Design review: a minibinder against a RelE/ParE family toxin

The target is a bacterial type II toxin-antitoxin system toxin of the RelE/ParE family, and the starting design is a 79-residue minibinder. All structures and binding outcomes here are computed predictions; none comes from an assay.

Target sequence: MMHPSSKSPLTRLVYDGRVLRIEFYVAPNGTAPAEDWLEQLSVAAQQKFAALFVRMGDTGKIWNERKFKHLTGTDQLFEFKVEADRILCFFFVGRRLILMHGFRKAVDKTPQREIDRAEAYKKDFEGRARYEN

Starting design: MKEIKKLRVKVDFDNPEEVLEEIFDFVGPAFYVSGVEDEGKIYILNIDIQKFYALDKGDEYEIEVDDDNNVEVTRLTEN

A model of the two together, with the target as the first chain:
């Protein structure tokens, strides 16, 4: 007998830190855009992002704006920064930090298309998270 | 009866990390504390209720936190 249709998981664990749980967003089709993008980066860049995730998970603070910053003009979007590479994320109930997608920044200002993309992922995540409760 | 603790802090940028550390130590890890230099603000995010509190550069604030992590932020500069 088959189970009722299984839903895609909402997230995949990155690091369960002392004060924050860091997670990749998983889309309804089962892809994890931030994870997929991160895996395409050099090993050195992946290791630098991983160190930031560990620091954030264990301390709950990264105050160097060259490494982690609130995105001006957005409703609670933040970015991790490694050189020109960015991962957009947001904090969620239960001391969770949800990594949505990554991109390479060509200019100083975050392109609106990347903000719109992150907002769409956040909206999808929040909608599906409501049904898990 | 809720216990309420209070912190008085002036938002300046001579050493912003000291101000951020003081606030973070006070509110605790249920919150995220962030400085945004080009806005001239410090944000306090209550993660569980998804609420920002903004503190402006040059102003002094009293931050009250109860044992349920409810926060009230009161500007103390001259009226």
């Amino acid at each position: 007998m088959m189970h009722p249709s299984s839903k895609s998981p909402l997230t995949r664990l990155v690091y369960d830190g002392r004060v924050l749980r860091i997670e990749f967003y998983v889309a309804p089709n089962g892809t994890a855009p931030a994870e997929d993008w991160l895996e395409q980066l050099s090993v050195a860049a992946q290791q630098k992002f991983a160190a930031l995730f560990v620091r954030m998970g264990d301390t709950g603070k990264i105050w160097n704006e060259r490494k982690f910053k609130h995105l001006t003009g957005t409703d609670q979007l933040f970015e991790f920064k490694v050189e020109a590479d960015r991962i957009l994320c947001f904090f969620f109930v239960g001391r969770r930090l949800i990594l949505m997608h990554g991109f390479r920044k060509a200019v100083d200002k975050t392109p609106q298309r990347e903000i719109d993309r992150a907002e769409a992922y956040k909206k999808d995540f929040e909608g599906r998270a409501r049904y898990e409760n | 009866m809720k216990e309420i603790k209070k912190l008085r802090v002036k938002v300046d940028f001579d050493n912003p990390e000291e101000v951020l550390e003081e606030i973070f130590d006070f509110v605790g890890p249920a919150f995220y504390v962030s400085g945004v230099e080009d806005e001239g603000k410090i944000y306090i995010l209550n993660i569980d209720i998804q609420k920002f509190y903004a503190l402006d550069k040059g102003d002094e604030y009293e931050i009250e936190v109860d044992d349920d992590n409810n926060v009230e932020v009161t500007r103390l500069t001259e009226n």

The binder's first helix rests against a target loop carrying Lys61 and Trp63. Its second strand runs alongside, placing Tyr32 among target Met56, Gly60, Phe68, Phe78 and Phe91 and bonding Val33 to Trp63 through the backbone. An acidic binder loop follows, near target Glu65, Lys69 and Thr72. Binder residues from Leu45 to Phe52 cover the target's sheet around His70, Phe78 and Phe91.

Round 1. Y32W changes the strand tyrosine that sits among target Met56, Gly60, Phe68, Phe78 and Phe91 and hydrogen-bonds to the backbone of Ile62. Predicted affinity following the swap turns out far lower, and Tyr32 stays. The variant has no reliable placement on the target. Tryptophan is bulkier and lacks the hydroxyl, so it probably cannot match the pocket's shape or its polar partner.

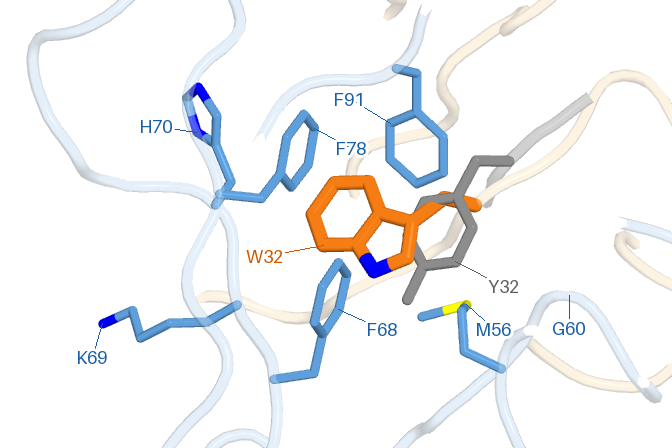
Y32W, with the old side chain gray, the new one orange and target residues blue, including Met56, Phe68, Phe78 and Phe91. In every panel, a dashed line is a polar contact in that particular model; the description keeps to bonds found in a majority of the models.

Round 2. I47A shortens a loop residue that lies against target Phe91. The variant is predicted to bind much worse and is dropped. Again no convincing bound arrangement emerges. A methyl group likely covers too little of the aromatic ring, giving up hydrophobic burial that helps seat the binder.

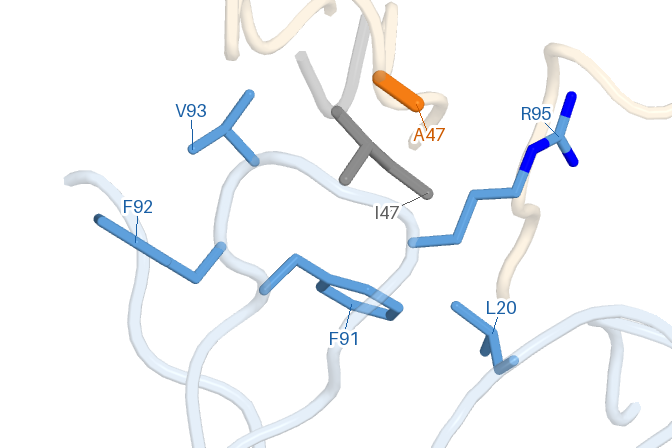
I47A beside target Leu20, Phe91 and Phe92.

Round 3. G35H, V36S and I49R come together. In the second strand, Gly35 grazes target Glu65, and Val36 grazes Glu65, Lys69, His70 and Thr72; loop residue Ile49 has no lasting contact. The computed call is better, and all three swaps enter the running best. His35 now packs against Glu65, Ser36 brushes Glu65 and Thr72, and Arg49 stays unengaged, while binder Glu39 loses its hydrogen bond to Thr72. Polar side chains may suit this charged patch, but no single swap can take the credit.

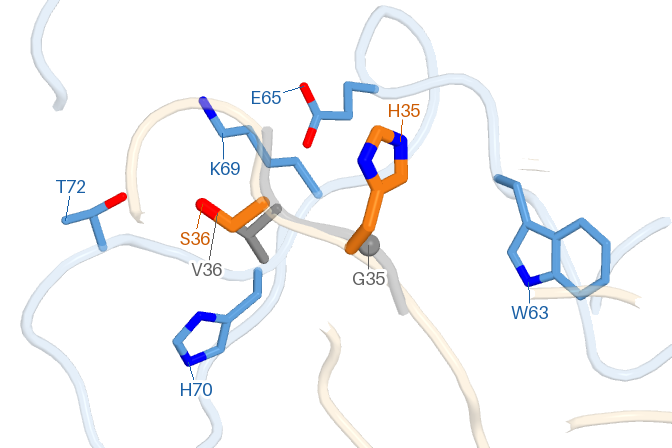
V36S and G35H near target Trp63, Glu65, Lys69, His70 and Thr72.

Round 4. F52E replaces a fourth-strand ring resting on target His70, Gln76 and Phe78. The binder with this swap is a stronger predicted hit than the running best, and Glu52 is carried forward. It hydrogen-bonds to His70, and binder Tyr43 gains packing against target Thr72. This partly polar spot seems to favor a hydrogen-bond partner over an aromatic cover.

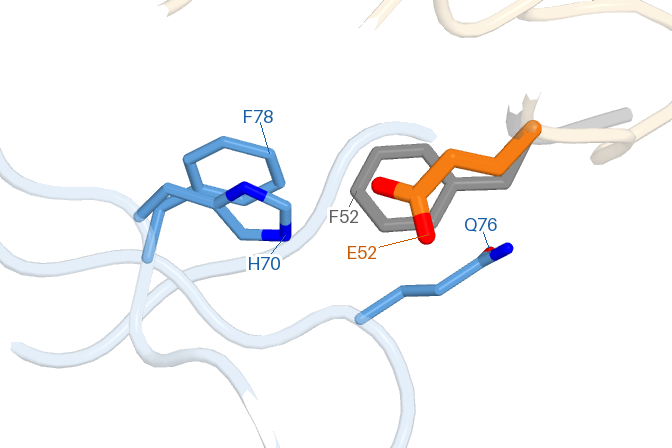
F52E with target His70, Gln76 and Phe78.

Round 5. A30G removes a loop methyl group that only skims target Arg95. Modelled affinity is essentially unchanged, so Ala30 remains. Glycine skims Arg95 too, suggesting that the methyl contributes little.

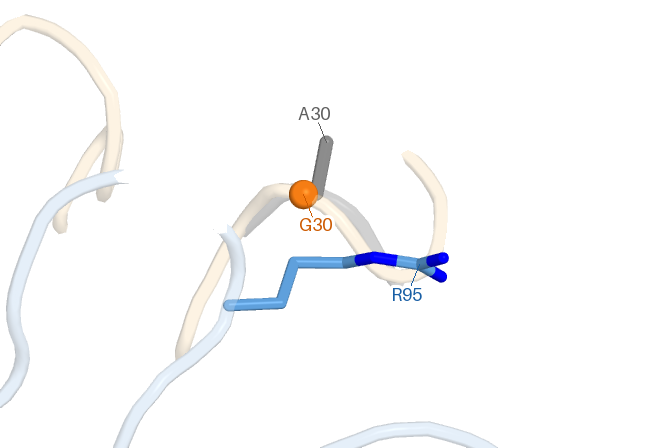
A30G near target Arg95.

Round 6. D38E lengthens a loop acid that, in the running best, only brushes target Lys69. The variant is expected to bind about as well and is not adopted. Glu38 makes no persistent contact: the extra reach yields no salt bridge, and there was apparently little to lose.

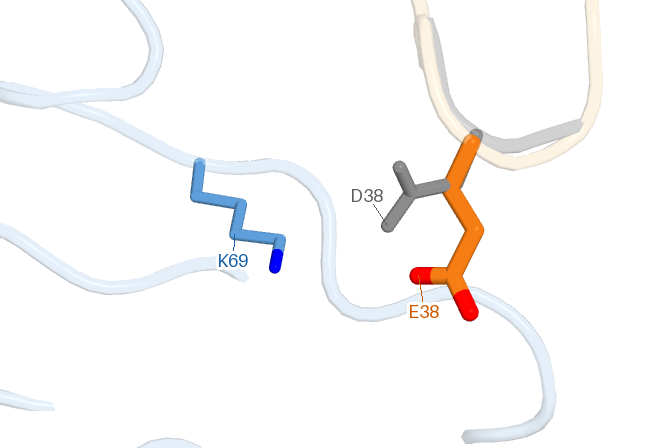
D38E near target Lys69.

Round 7. L20F puts a ring on the first helix, where leucine packs against target Trp63. The prediction comes out worse, and Leu20 stays. Phe20 reaches both Lys61 and Trp63. Binder Pro16 gains contact with Trp63, Glu21 packs on Lys61 and Asp25 forms a salt bridge to it. However, Glu21 and Phe24 lose their packing on Trp63, and Pro29 leaves target Val19. The ring appears to displace a well-fitted helix.

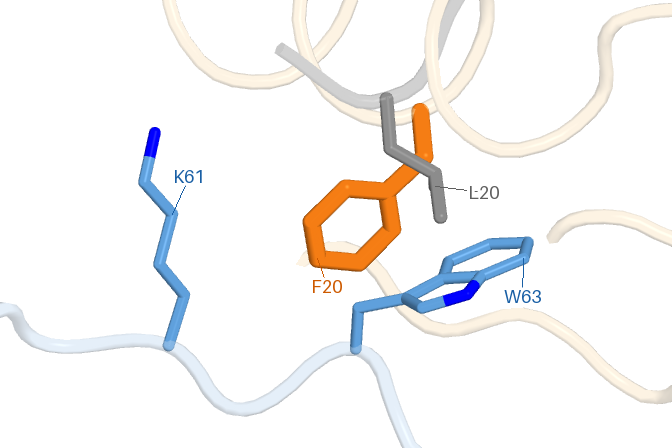
L20F against target Lys61 and Trp63.

Round 8. P16I changes a first-helix residue with no sustained target contact. This binder is a stronger modelled hit and becomes the running best. Ile16 does not engage the target either. Elsewhere, binder His35 trades a hydrogen bond to the backbone of target Trp63 for packing on Glu65. The contacts do not explain the gain; an effect on the binder's own helix is possible.

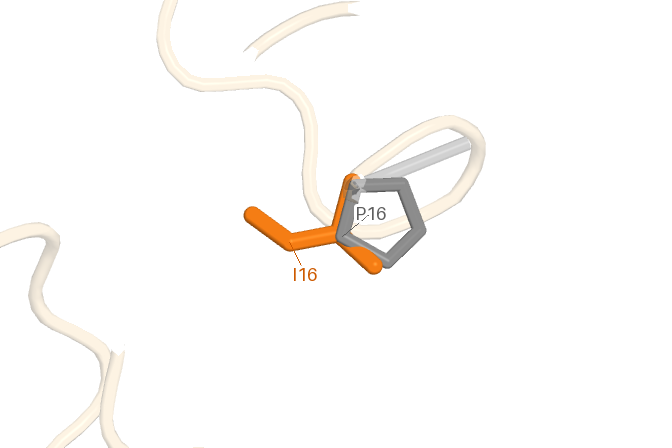
P16I, with no target residue close enough to be drawn.

Round 9. E37D, I47L and Q50E are combined. Loop residue Glu37 has a backbone hydrogen bond to target Glu65, despite their like charges; Ile47 lies on target Phe91 and Phe92; and strand residue Gln50 bonds to the backbone of Phe91. Computed affinity falls sharply, and the set is discarded. Asp37 keeps both the bond and the charge conflict, while Leu47 holds only Phe91. Glu50 swaps its bond for a backbone one to target Gln76 and sits near the negative Glu126. Binder His35 loses its packing on target Glu65, and Asp48 its bond to target Gly94. Repulsion and thinner packing are both plausible causes.

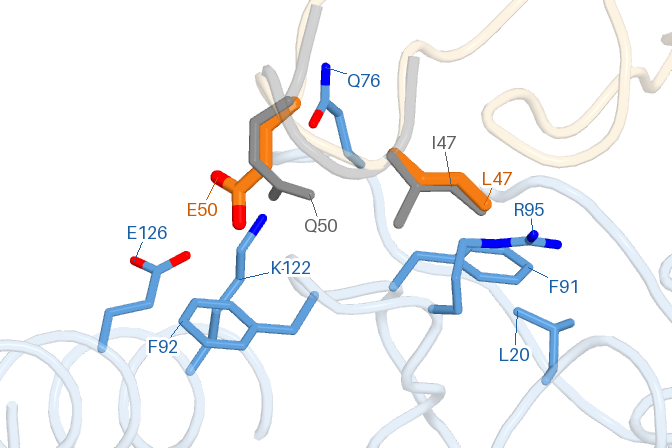
Q50E and I47L near target Gln76, Phe91, Phe92 and Glu126.

Round 10. L20F returns with A30D and E37N, at positions that respectively pack on target Trp63, skim Arg95 and bond to Glu65. The variant is predicted to bind far worse and is set aside. Asn37 keeps the backbone bond without the repulsion, Asp30 loses touch with Arg95, and Phe20 again spans Lys61 and Trp63. Binder Glu17, Tyr32 and Ser34 gain contacts, but Glu21 and Phe24 come off Trp63, and Val33 loses its backbone bond there. Phe20 is a suspect given round 7, though the larger drop may involve the other swaps.

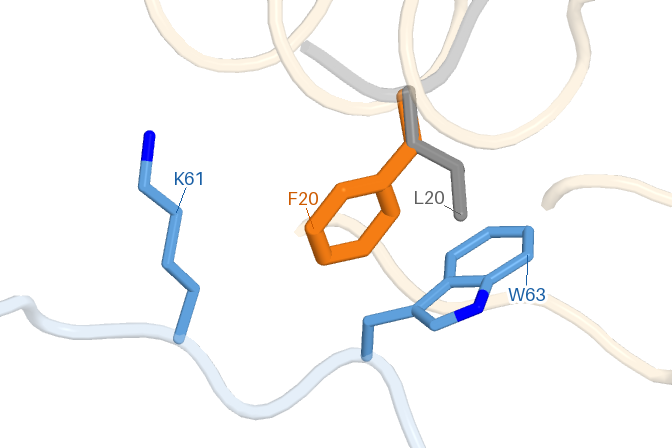
L20F beside target Lys61 and Trp63.

Round 11. T77S alters a loop residue near the binder's C-terminus that makes no regular target contact. The modelled call is no real difference, and Thr77 is retained. Serine is equally uninvolved, as one might expect of a conservative change outside the interface.

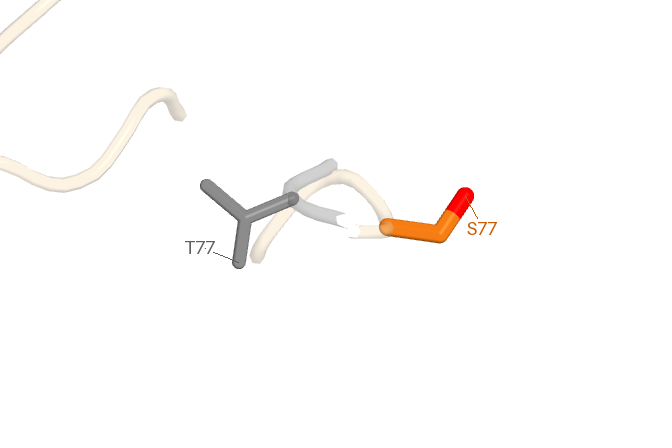
T77S, with no target residue near enough to show.

Round 12. S36M extends a strand residue that lightly touches target Glu65 and Thr72. The result is a weaker predicted hit than the running best, so Ser36 stays. Met36 packs against target Lys69, His70 and Thr72, and binder Gln50 gains a backbone bond to target Gln76. The added contact does not pay, perhaps because a long nonpolar chain shields polar groups from water without bonding to them.

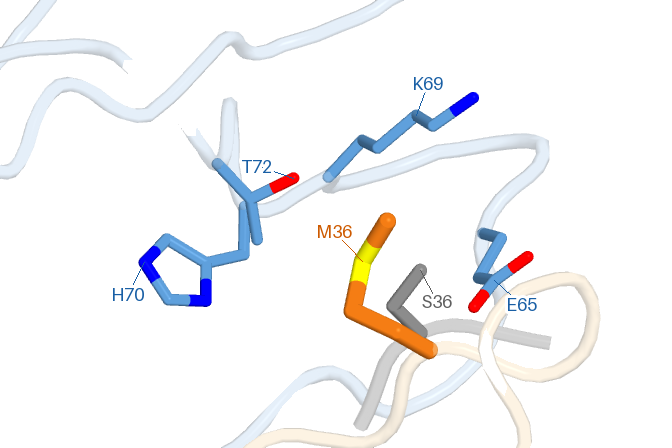
S36M among target Glu65, Lys69, His70 and Thr72.

Round 13. L20I moves the branch point of the helix leucine resting on target Trp63. Predicted affinity turns out far lower, and leucine is kept. Ile20 still packs on Trp63, so the contacts leave the drop unexplained. Branching next to the backbone may suit the helix or the local fit poorly. With round 7, this suggests that shape matters here beyond hydrophobicity.

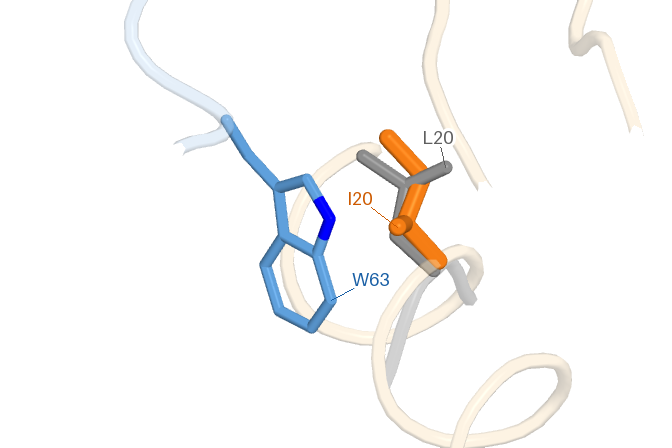
L20I against target Trp63.

Round 14. P29F, A30Y and K51L are tried together. In a binder loop, Pro29 rests on target Val19 and Ala30 skims Arg95; strand residue Lys51 grazes target Gln76. The variant is expected to bind worse and is not kept. Phe29 holds Val19, Tyr30 packs on Arg95 and Leu51 still only grazes Gln76. Binder Ser34 and Gln50 gain hydrogen bonds, but His35 loses its packing on target Glu65, and Glu37 its backbone bond there. The bulkier loop may shift the strand that follows, although the swaps cannot be separated.

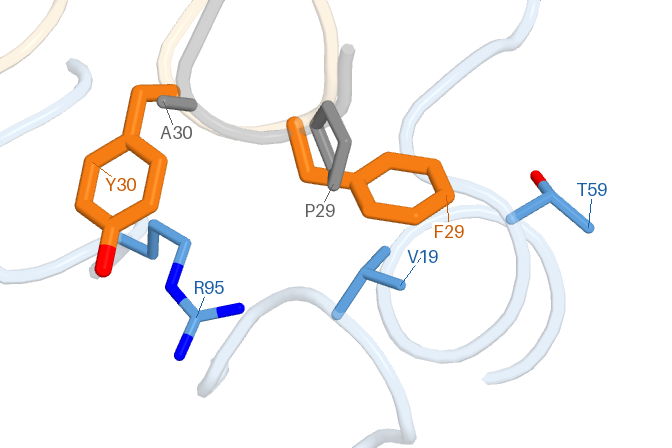
P29F and A30Y near target Val19, Thr59 and Arg95.

Round 15. F24H changes the helix ring lying against target Lys61 and Trp63. The computed verdict is about even, leaving Phe24 in place. Histidine keeps the same partners, so a smaller, more polar flat ring seems sufficient here.

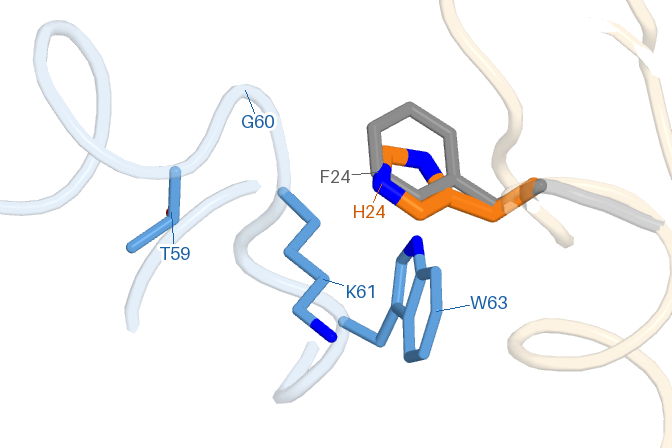
F24H by target Thr59, Gly60, Lys61 and Trp63.

Round 16. H35N, E39H and D48V are combined. His35 packs on target Glu65, loop residue Glu39 on Thr72, and loop residue Asp48 hydrogen-bonds to the backbone of Gly94. This binder is a weaker modelled hit, and the running best stands. Asn35 only brushes Trp63 and Glu65, His39 adds a hydrogen bond to Thr72, and Val48 trades the Gly94 bond for packing on target Val93. Binder Ser34 and Leu45 gain contacts, while Tyr32 shifts from target Met56 and Gly60 toward Lys61. The losses at 35 and 48 may outweigh the gains, but neither is tested alone.

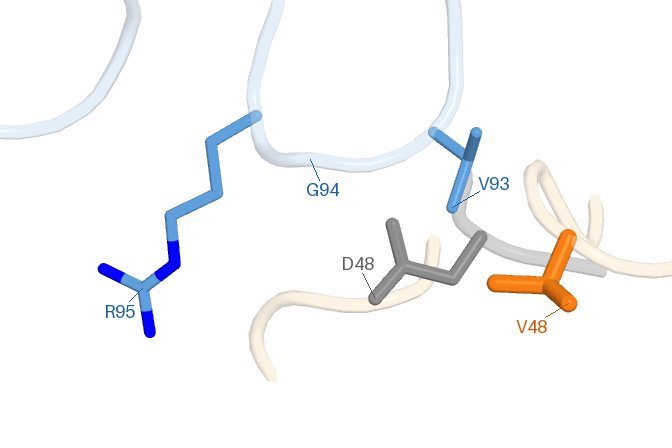
D48V beside target Val93, Gly94 and Arg95.

Round 17. E21K, H35Y and D38G come together. Helix residue Glu21 forms a salt bridge with target Lys61 and packs on Trp63, His35 rests on target Glu65, and Asp38 brushes Lys69. Computed affinity is lower, so none is carried forward. Lys21 keeps the packing but loses the bridge, Tyr35 reaches Trp63 as well as Glu65, and Gly38 has no lasting contact. Binder Glu37 also loses its backbone bond to Glu65. Charge reversal beside Lys61 is a plausible but unisolated cause.

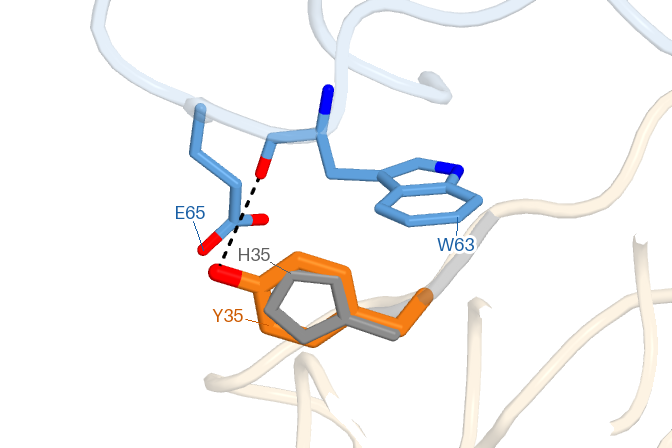
H35Y against target Trp63 and Glu65.

Round 18. D38E is tried again, now with Ile16 present, and Asp38 still just brushes target Lys69. The variant is predicted to bind about as well, and Asp38 remains. This time Glu38 also brushes Lys69, but without a salt bridge, so the acid's length seems unimportant.

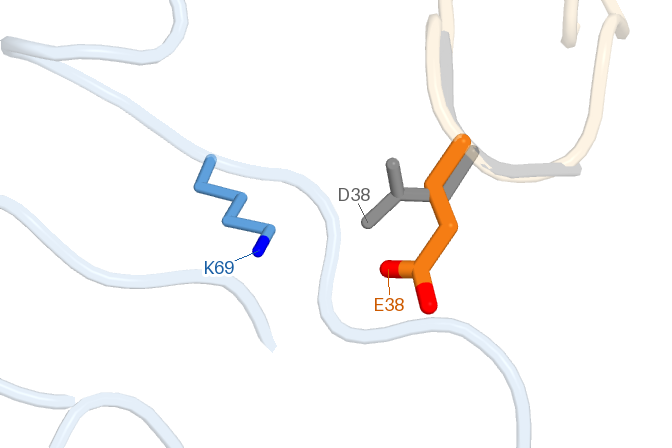
D38E next to target Lys69.

Round 19. Q50S shortens the strand residue that hydrogen-bonds to the backbone of target Phe91. The prediction shows no appreciable difference, and Gln50 stays. Ser50 merely grazes target Gln76. Binder Glu17 gains packing on target Trp63, Glu21 packs on Lys61 and switches from packing to hydrogen bonding with Trp63, and Tyr32 loses touch with Met56 and Gly60. The Phe91 bond appears dispensable, or its loss is offset by these adjustments.

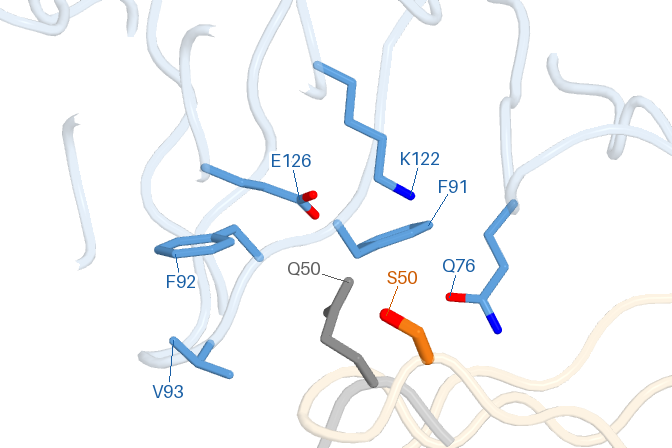
Q50S near target Gln76, Phe91, Lys122 and Glu126.

The overall best is the round 8 design, carrying P16I, G35H, V36S, I49R and F52E. It is predicted to bind far better than the start, and its modelled interface is confident.

Final design: MKEIKKLRVKVDFDNIEEVLEEIFDFVGPAFYVSHSEDEGKIYILNIDRQKEYALDKGDEYEIEVDDDNNVEVTRLTEN

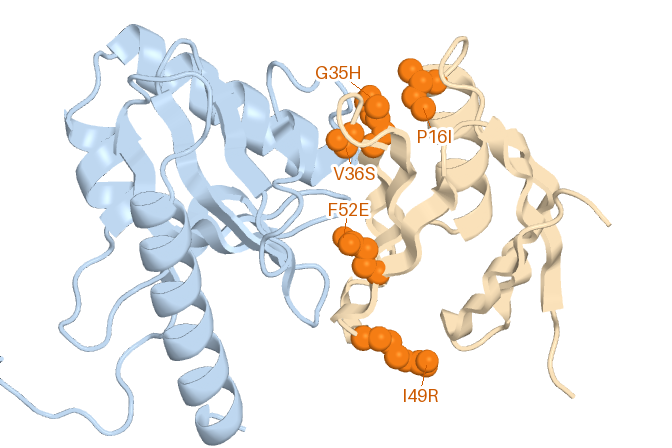
The whole final complex, with the target pale blue, the binder pale orange and side chains that differ from the start as orange spheres.

The predictions favor a binder with closely fitted anchors: Tyr32 in the target's aromatic pocket, bonded to the Ile62 backbone; Ile47 over target Phe91 and Phe92; and Leu20 against target Trp63. Tryptophan at 32, alanine at 47 and isoleucine at 20 each carry a large predicted cost, and phenylalanine at 20 also loses ground. Binder position 24 accepts either phenylalanine or histidine.

Around these anchors, the predictions favor polar side chains: Glu52 bonding to target His70, and serine over methionine at 36. Ile16 is preferred to proline for reasons the contacts do not reveal, while His35 and Arg49 are supported only as part of a group. Evidence from combined swaps suggests keeping binder Glu21 opposite target Lys61, preserving the backbone bonds to target Trp63, Glu65 and Gly94, and avoiding an acid at 50 near target Glu126. Conservative or smaller replacements at binder positions 30, 38, 50 and 77 change little. Bulk added simply to touch more of this target is not favored.